# Mutating a nanobody against a Deinococcus tautomerase

The target was a tautomerase from Deinococcus, or possibly one domain of it, and the binder was a 112-residue nanobody.

Target sequence: MANIKIYGHKAFLDSSKEVLSEAIHKAVVVALQYPLDKKFHRFLPLEEGYFIHPEDRSEKYLDIEIHMFEGRTESTKRALIEQLFTQLEQVGVTRQNVEVILIETPKVNWGIRGKNGADLALNYKVEV

Starting nanobody: EVQLVESGGGLVQAGGSLRLSCVASGIIVESHILAWYRQPPGNERDWVATIGKKSKIYADSVKGRFTVSRDNAKNTLYLQMNSLEPEDTATYYCWDLQTRIWGQGTLVTVSS

In silico complex, binder last:
């Protein structure tokens, strides 16, 4: 399970969210062997003056939070972060403008489609 | 087989305009995310613009001067370049995100 929040400047997100969503999803698919059809993206646009960051970031700055199940290896998490940098760079967002946090939570702390996350039968690998 | 073929490059004076074309085969341009890159002489490839179905993103150096678009009937991507400057001199490439295929490039030379 990967629920993704993408914070950015409203003007940039308004013009680019489709492209950003595809780049981010490609990174998740490649790094986590994640199903192509399980895209859960939330774009959170911040108005001018409400997204404060150092001046060495531009109007394309993104803050990305990925909520996921516990159980991925360190190497898989490192690969996910690197894929995010790579895929976003290929569509015009420099590595300098990307910050990512991975937020792992035990399956029992998830409620999904009326079931506890610990009780789900999954069609993809979590422990990779 | 996926192929991307650029054309429309040439010599132009500063302040002039050119339109580059990228004809695609083996993919449907409408459903792909495509980009223009350029490689100035002796330098690495730089990103120029990206186009998706509903989105367009531009490098700061070309914003307001360049426009990316597509013609779905001709399966072709365009780059309209206006107000050209000598620093726009480069080989221009189109690129497909999904297949990671590059075109062969088309040379643009902007004389001062």
């Amino acid at each position: 399970m990967a629920n993704i929040k993408i914070y950015g400047h409203k003007a940039f997100l308004d013009s680019s969210k489709e492209v950003l969503s595809e780049a981010i999803h490609k990174a998740v698919v490649v790094a986590l062997q994640y199903p192509l059809d399980k895209k859960f993206h939330r774009f959170l646009p911040l108005e001018e003056g409400y997204f404060i960051h150092p001046e060495d970031r531009s109007e394309k700055y993104l803050d990305i939070e990925i909520h996921m199940f516990e159980g991925r290896t360190e190497s898989t998490k490192r690969a996910l972060i690197e894929q995010l940098f790579t895929q976003l760079e290929q569509v015009g967002v420099t590595r300098q403008n990307v910050e990512v946090i991975l937020i792992e939570t035990p399956k029992v702390n998830w409620g999904i489609r009326g079931k506890n996350g610990a009780d789900l039968a999954l069609n993809y690998k979590v422990e990779v | 087989e996926v192929q991307l073929v650029e054309s429309g490059g040439g010599l132009v004076q500063a302040g002039g305009s050119l339109r580059l074309s990228c004809v695609a085969s083996g993919i449907i341009v409408e459903s792909h995310i495509l980009a223009w890159y350029r490689q100035p002489p002796g330098n690495e490839r730089d990103w120029v613009a990206t186009i998706g179905k509903k989105s367009k993103i531009y490098a700061d150096s070309v914003k307001g001067r360049f426009t990316v678009s597509r013609d779905n009937a001709k399966n072709t991507l365009y780059l309209q370049m206006n107000s050209l400057e000598p620093e726009d001199t480069a080989t221009y490439y189109c690129w497909d995100l999904q297949t990671r295929i590059w075109g062969q490039g088309t040379l643009v030379t902007v004389s001062s």

All structures and binding effects here were computed, and none should be taken as an experimental measurement. Numbering runs sequentially along each chain rather than by an antibody scheme.

The starting design lay across two helical stretches of the target, F12 to K26 and Q87 to V91. Its CDR2 loop ran along target S15, S16, E18 and V19, while I33 in CDR1 rested on V19 and E22. In CDR3, W95 and L97 covered target Q90 and V91. The framework also took part: Y37 hydrogen-bonded to the backbone of target Q90, W47 lay against K60, V91 and G92, and D60 formed a salt bridge with K60.

Each trial mutated the current lead, initially this design, and was compared with it. Mutated positions always belong to the nanobody, and the residues they contact to the target.

## Trial 1: K53N/S55H

In CDR2, K53 hydrogen-bonded to E18 through its backbone, while S55 bonded to E18 and nestled against S16 and V19. Predicted binding was far weaker with the two mutations, and the variant could not be placed reliably on the target. Histidine may have been too large for the serine's site, though the pair did not isolate that effect.

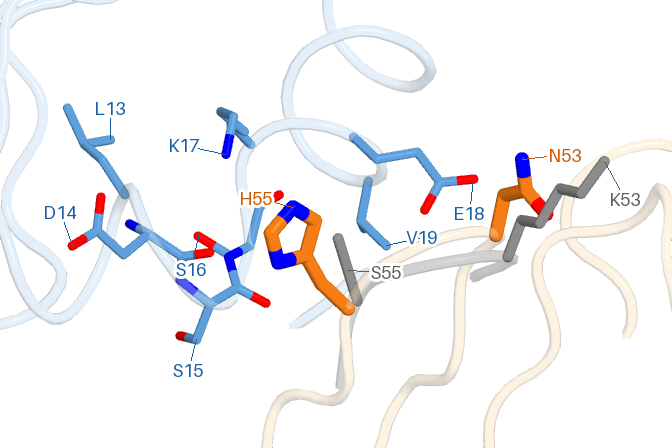
K53N/S55H laid onto the earlier design's pose near target S15 to V19, with old side chains gray, new ones orange and target residues blue. In every panel, a dashed line is a polar contact in that particular model; the description keeps to bonds found in a majority of the models.

## Trial 2: Q98N/R100Q

In CDR3, Q98 only grazed K26, and R100 held its positive charge near that same lysine. This pair came out far ahead in the prediction and became the current lead. The N98 backbone hydrogen-bonded to K26, Q100 bonded to Q87, and L97 gained contact with E22. Relief of charge repulsion may have contributed, but neither mutation could be credited alone.

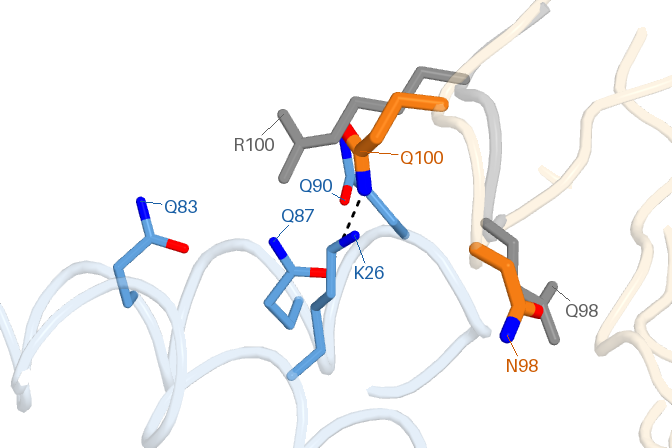
Q98N/R100Q with target K26, Q83, Q87 and Q90.

## Trial 3: L97F

L97 in CDR3 lay against E22 and V91. With phenylalanine there, predicted affinity was higher, and the mutation was carried forward. The ring kept those contacts and extended to A23 and K26, although N98 lost its bond to K26. A broad aromatic side chain probably covered the nonpolar surface between the helical stretches more fully.

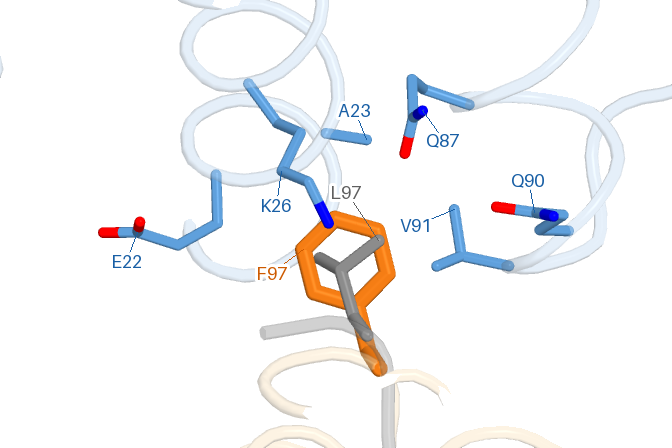
L97F with target E22, A23, K26 and V91.

## Trial 4: K56I/I57Q

In CDR2, K56 made a backbone-to-backbone hydrogen bond with S15, and I57 sat on S16 and V19. Together the mutations were expected to hurt badly. Q57 bonded to S15 and S16 and reached F12, but left V19. I56 merely brushed S15, T50 lost hold of V91, and the D60 salt bridge broke. The new polar bonds apparently could not replace hydrophobic packing on V19.

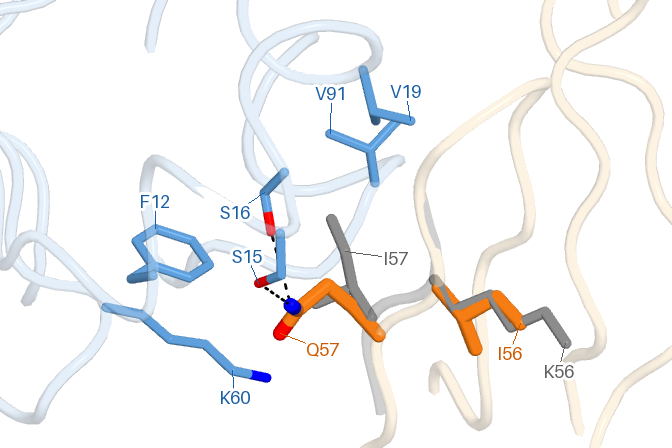
K56I/I57Q with target F12, S15, S16 and V19.

## Trial 5: Q100V

In the current lead, Q100 only skimmed K26 and Q90. Valine left predicted binding about the same, so the lead stood. V100 was just within reach of K26, suggesting that this position now contributed little.

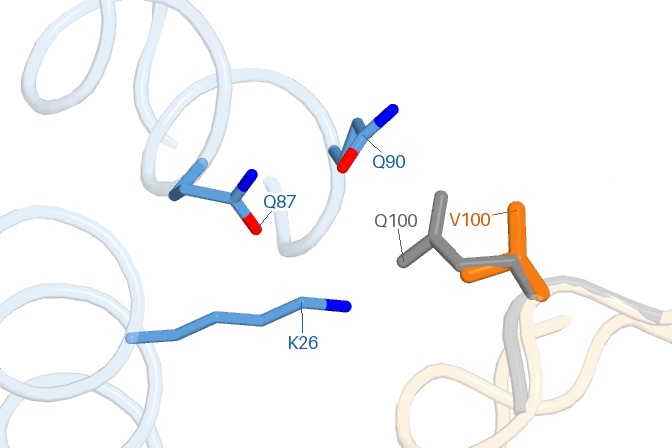
Q100V with target K26, Q87 and Q90.

## Trial 6: K56I/Q100I

This trial replaced K56, with its backbone bond to S15, and the loosely engaged Q100. The prediction showed no real change. I56 kept the bond, which needs no particular side chain, and I100 grazed K26. That tolerance pointed to I57Q as the likelier culprit in trial 4.

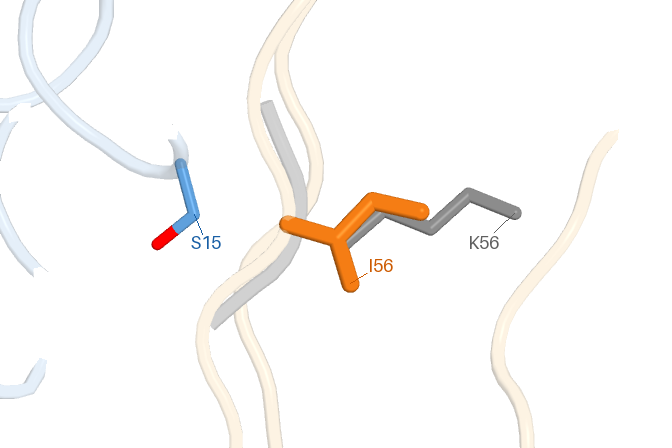
K56I beside target S15.

## Trial 7: G52Y/I57V

G52 in CDR2 made only glancing contact with E18 and V19, while I57 packed against S16 and V19. The variant came out behind in the prediction. Y52 spread over E18, V19 and E22, but V57 touched F12 and S16 and no longer V19. I33 also left V19, and T50 lost its bond to V91. Valine may have been too short, though the tyrosine could have shared the blame.

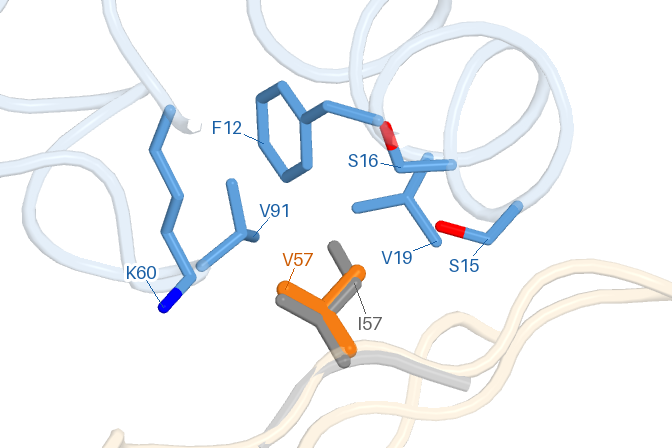
I57V with target F12, S16 and V19.

## Trial 8: G52Y/Q100K

Here both replaced residues were at the margins of contact, G52 near E18 and V19 and Q100 near K26 and Q90. Predicted affinity was essentially unchanged. Y52 again covered E18, V19 and E22, while I33 lost V19, so the ring seemed to trade one contact for another. K100 bonded to Q87 and Q90, showing that a positive charge could be accommodated there. Unless the effects cancelled, I57V was the more probable problem in trial 7.

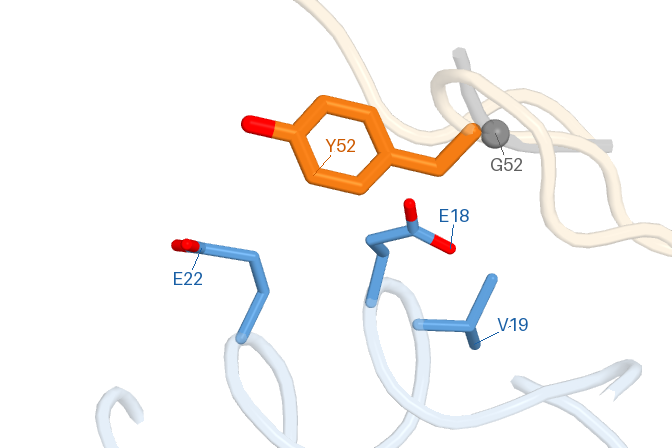
G52Y with target E18, V19 and E22.

## Trial 9: I57T

I57, resting on S16 and V19, was now mutated alone. Threonine made predicted binding much weaker. It retained only S16, while T50 lost both its packing and its hydrogen bond with V91. Every replacement at 57 had given up V19, so isoleucine's length and hydrophobicity probably helped seat the whole loop.

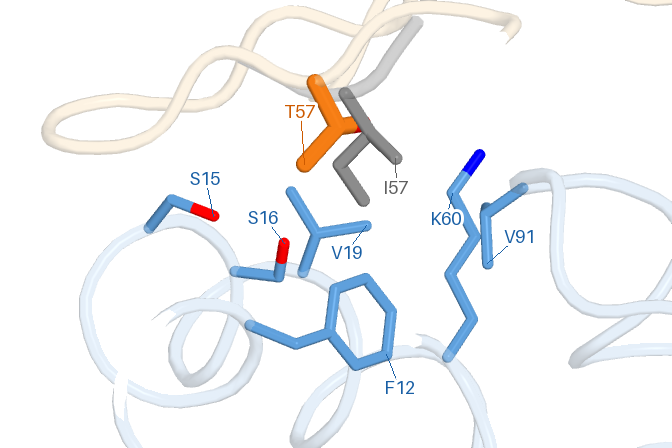
I57T with target S16, V19 and V91.

## Trial 10: W95Y

W95 in CDR3 lay against Q90. The change to tyrosine was expected to hurt. Y95 hydrogen-bonded to Q90 instead of packing on it, and F97 exchanged contact with E22 for Q90. The broad indole seemingly offered more than an exposed hydrogen bond, which has to compete with water.

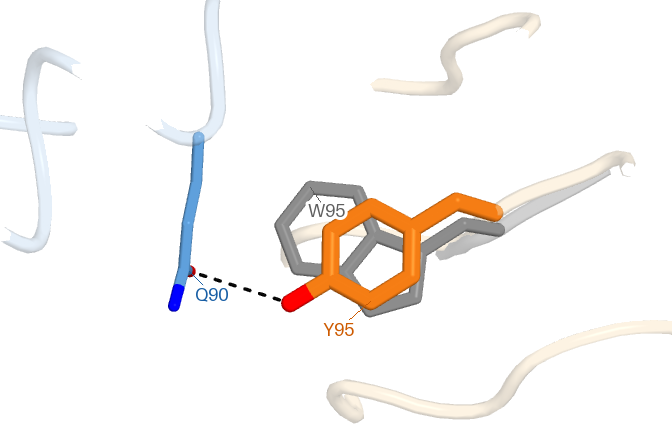
W95Y beside target Q90.

## Trial 11: I33F

I33 in CDR1 covered V19 and E22. Predicted affinity was much lower with phenylalanine. The ring added E18, but S55 lost V19, and the bonds from T50 to V91 and from K56 to S15 disappeared. Its bulk probably pried the neighboring CDR2 away from the target.

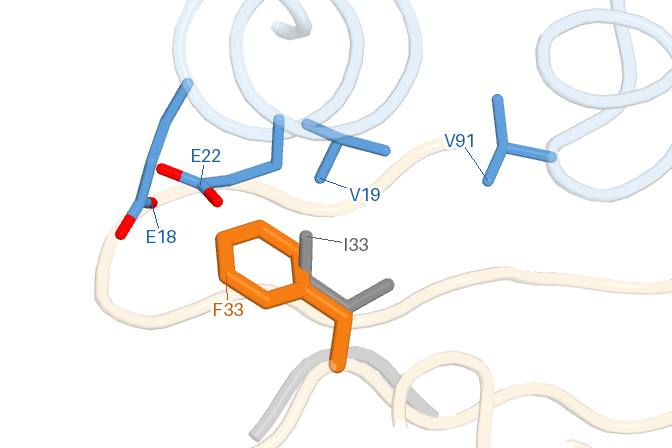
I33F with target E18, V19, E22 and V91.

## Trial 12: S55I

S55 was tucked against S16 and V19, hydrogen-bonding to E18 and the S15 backbone. Isoleucine fell far behind in the prediction, and no trustworthy pose emerged. A branched hydrophobic side chain likely had no room so close to the helix.

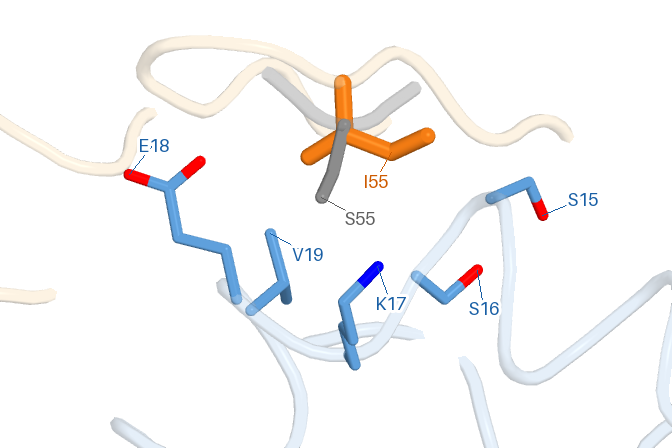
S55I with target S15 to V19.

## Trial 13: I33V

This mutation shortened I33, the contact with V19 and E22, by one carbon. Predicted binding held about level, and the lead was retained. V33 reached both residues, so the site appeared to accept a smaller aliphatic side chain more readily than a ring.

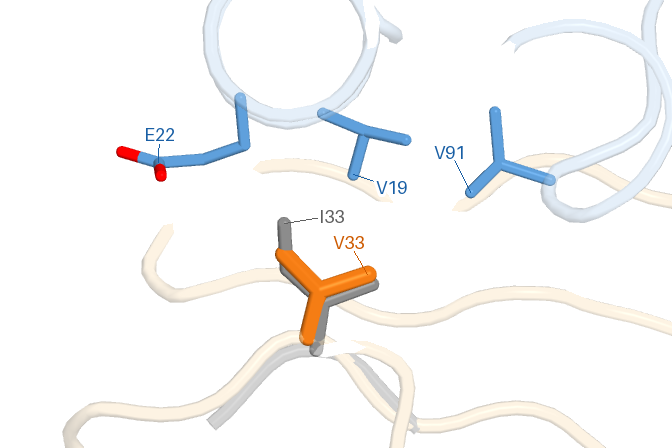
I33V with target V19, E22 and V91.

## Trial 14: S55G

Glycine removed the side chain of S55, the residue bonded to S15 and E18. The mutation was expected to make little difference. G55 only brushed S15, E18 and V19. Since the serine's hydrogen bonds proved dispensable in the model, small size was probably what mattered here.

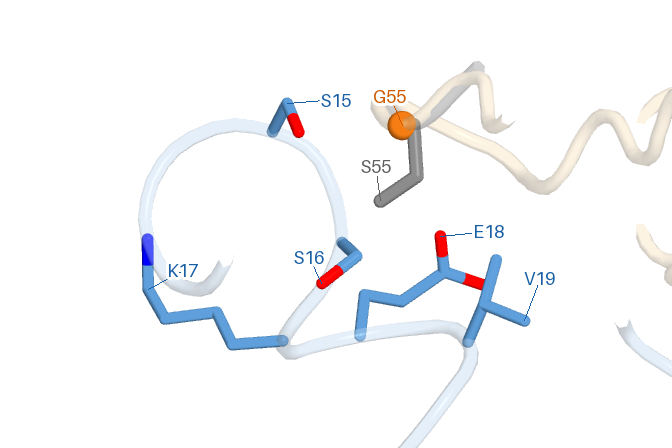
S55G with target S15, E18 and V19.

## Trial 15: S55L/Y58M

S55, lying against the helix from S15 to V19, was replaced along with Y58, whose backbone bonded to K60. Predicted binding was far weaker, and the model found no dependable placement. Crowding by leucine would match the other bulky substitutions at 55, but the effect of Y58M remained unknown.

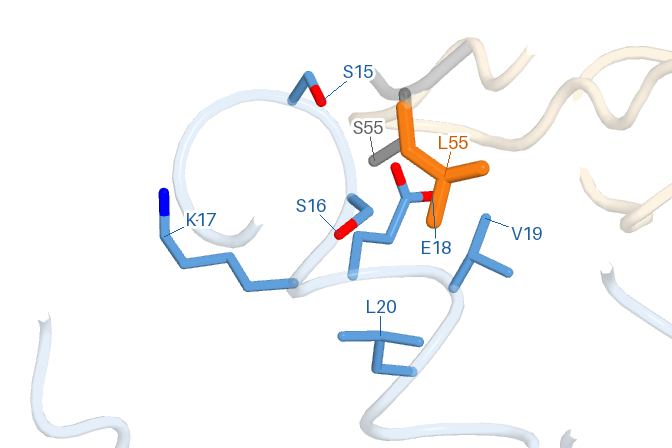
S55L laid onto the earlier design's pose near target S15 to L20.

## Trial 16: K53Y

K53 engaged E18 through a backbone hydrogen bond. Tyrosine came out neither ahead nor behind in the prediction, despite hardly touching E18. The lysine thus seemed unimportant, which made S55H the stronger suspect in trial 1.

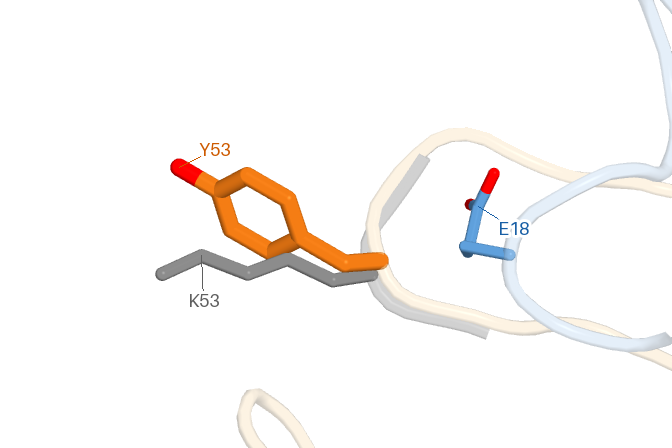
K53Y beside target E18.

## Trial 17: F97L/Q100G

F97 spanned E22, A23, K26 and V91, whereas Q100 stayed at the edge of the interface. Predicted affinity was lower for this pair. L97 gained a backbone bond to K26 but missed A23, while S55 lost its bonds to E18 and the D60 salt bridge opened. Losing the ring was the likely cause, given trial 3, although glycine may also have loosened CDR3.

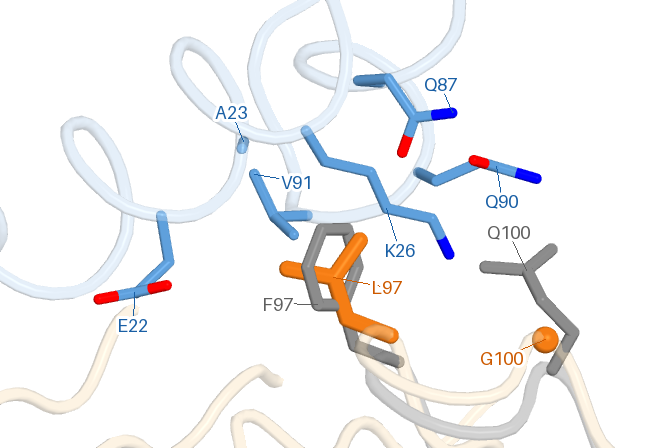
F97L/Q100G with target E22, A23, K26 and V91.

## Trial 18: I33L/S55N

Both residues packed against V19, with I33 also touching E22 and S55 bonding to S15 and E18. The combination was expected to hurt. L33 kept its partners and N55 bonded to the backbone of S15, K17 and E18, but K56 lost its S15 bond and D60 its salt bridge. The larger asparagine may have nudged CDR2 out of place, though I33L was never tested alone.

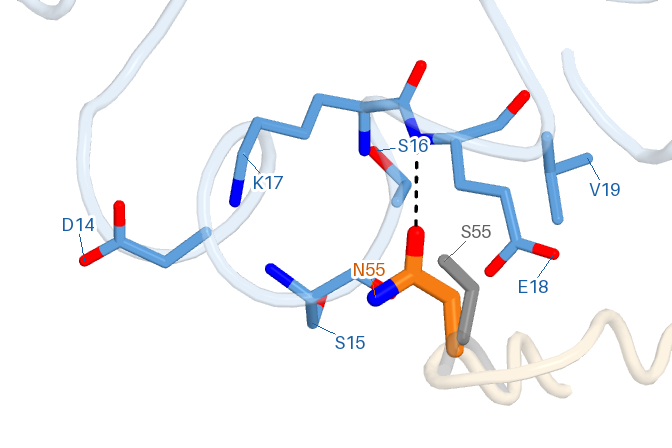
S55N with target S15, S16, K17 and E18.

## Trial 19: F97Y

Tyrosine added a hydroxyl to F97, the ring lying on E22, A23, K26 and V91. Predicted binding was comparable, and the lead stayed. Y97 kept V91 but otherwise turned to Q90 and a hydrogen bond with Q87, apparently an even exchange.

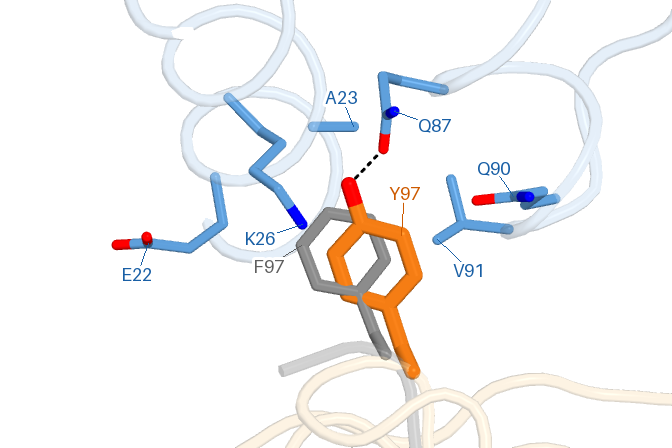
F97Y with target E22, A23, K26, Q87, Q90 and V91.

## The resulting design

The best design was the lead from trial 3, carrying L97F/Q98N/R100Q. Its interface was modelled with confidence, and its predicted binding was far stronger than that of the starting nanobody.

Final nanobody: EVQLVESGGGLVQAGGSLRLSCVASGIIVESHILAWYRQPPGNERDWVATIGKKSKIYADSVKGRFTVSRDNAKNTLYLQMNSLEPEDTATYYCWDFNTQIWGQGTLVTVSS

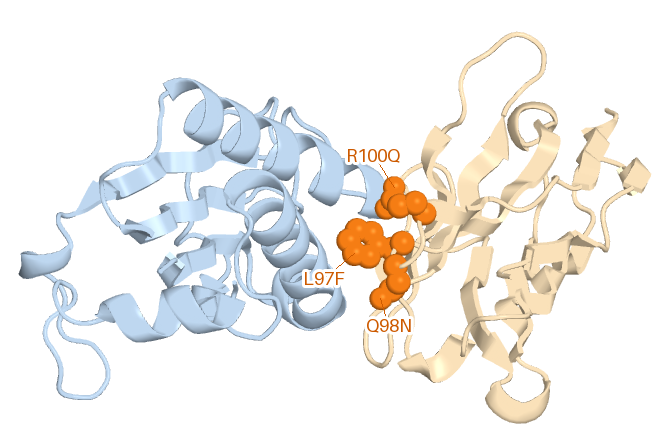
The final complex, with the target pale blue, the nanobody pale orange and the side chains that differ from the start as orange spheres.

## What this target wants from a binder

The predictions favored close nonpolar coverage of target V19 and V91 and the surface around them. On the nanobody, that meant isoleucine at 57 against V19, isoleucine or valine at 33, phenylalanine or tyrosine at 97 against V91, and tryptophan at 95 over Q90. Position 55 did best with serine or glycine, probably letting CDR2 approach target S15 to E18 closely. T50 was never mutated, but its bond to the V91 backbone vanished in several variants predicted to bind more weakly.

The N98/Q100 pair was favored over the original Q98/R100 near target K26, and position 100 then accepted varied side chains. Positions 53 and 56, which bonded through their backbones, also appeared permissive, and 52 tolerated tyrosine in one pairing without a net gain.

The changes to avoid, by these predictions, were bulk at 55, an aromatic ring at 33, and shorter or polar residues at 57. New hydrogen bonds generally did not repay lost packing at 57 or 95.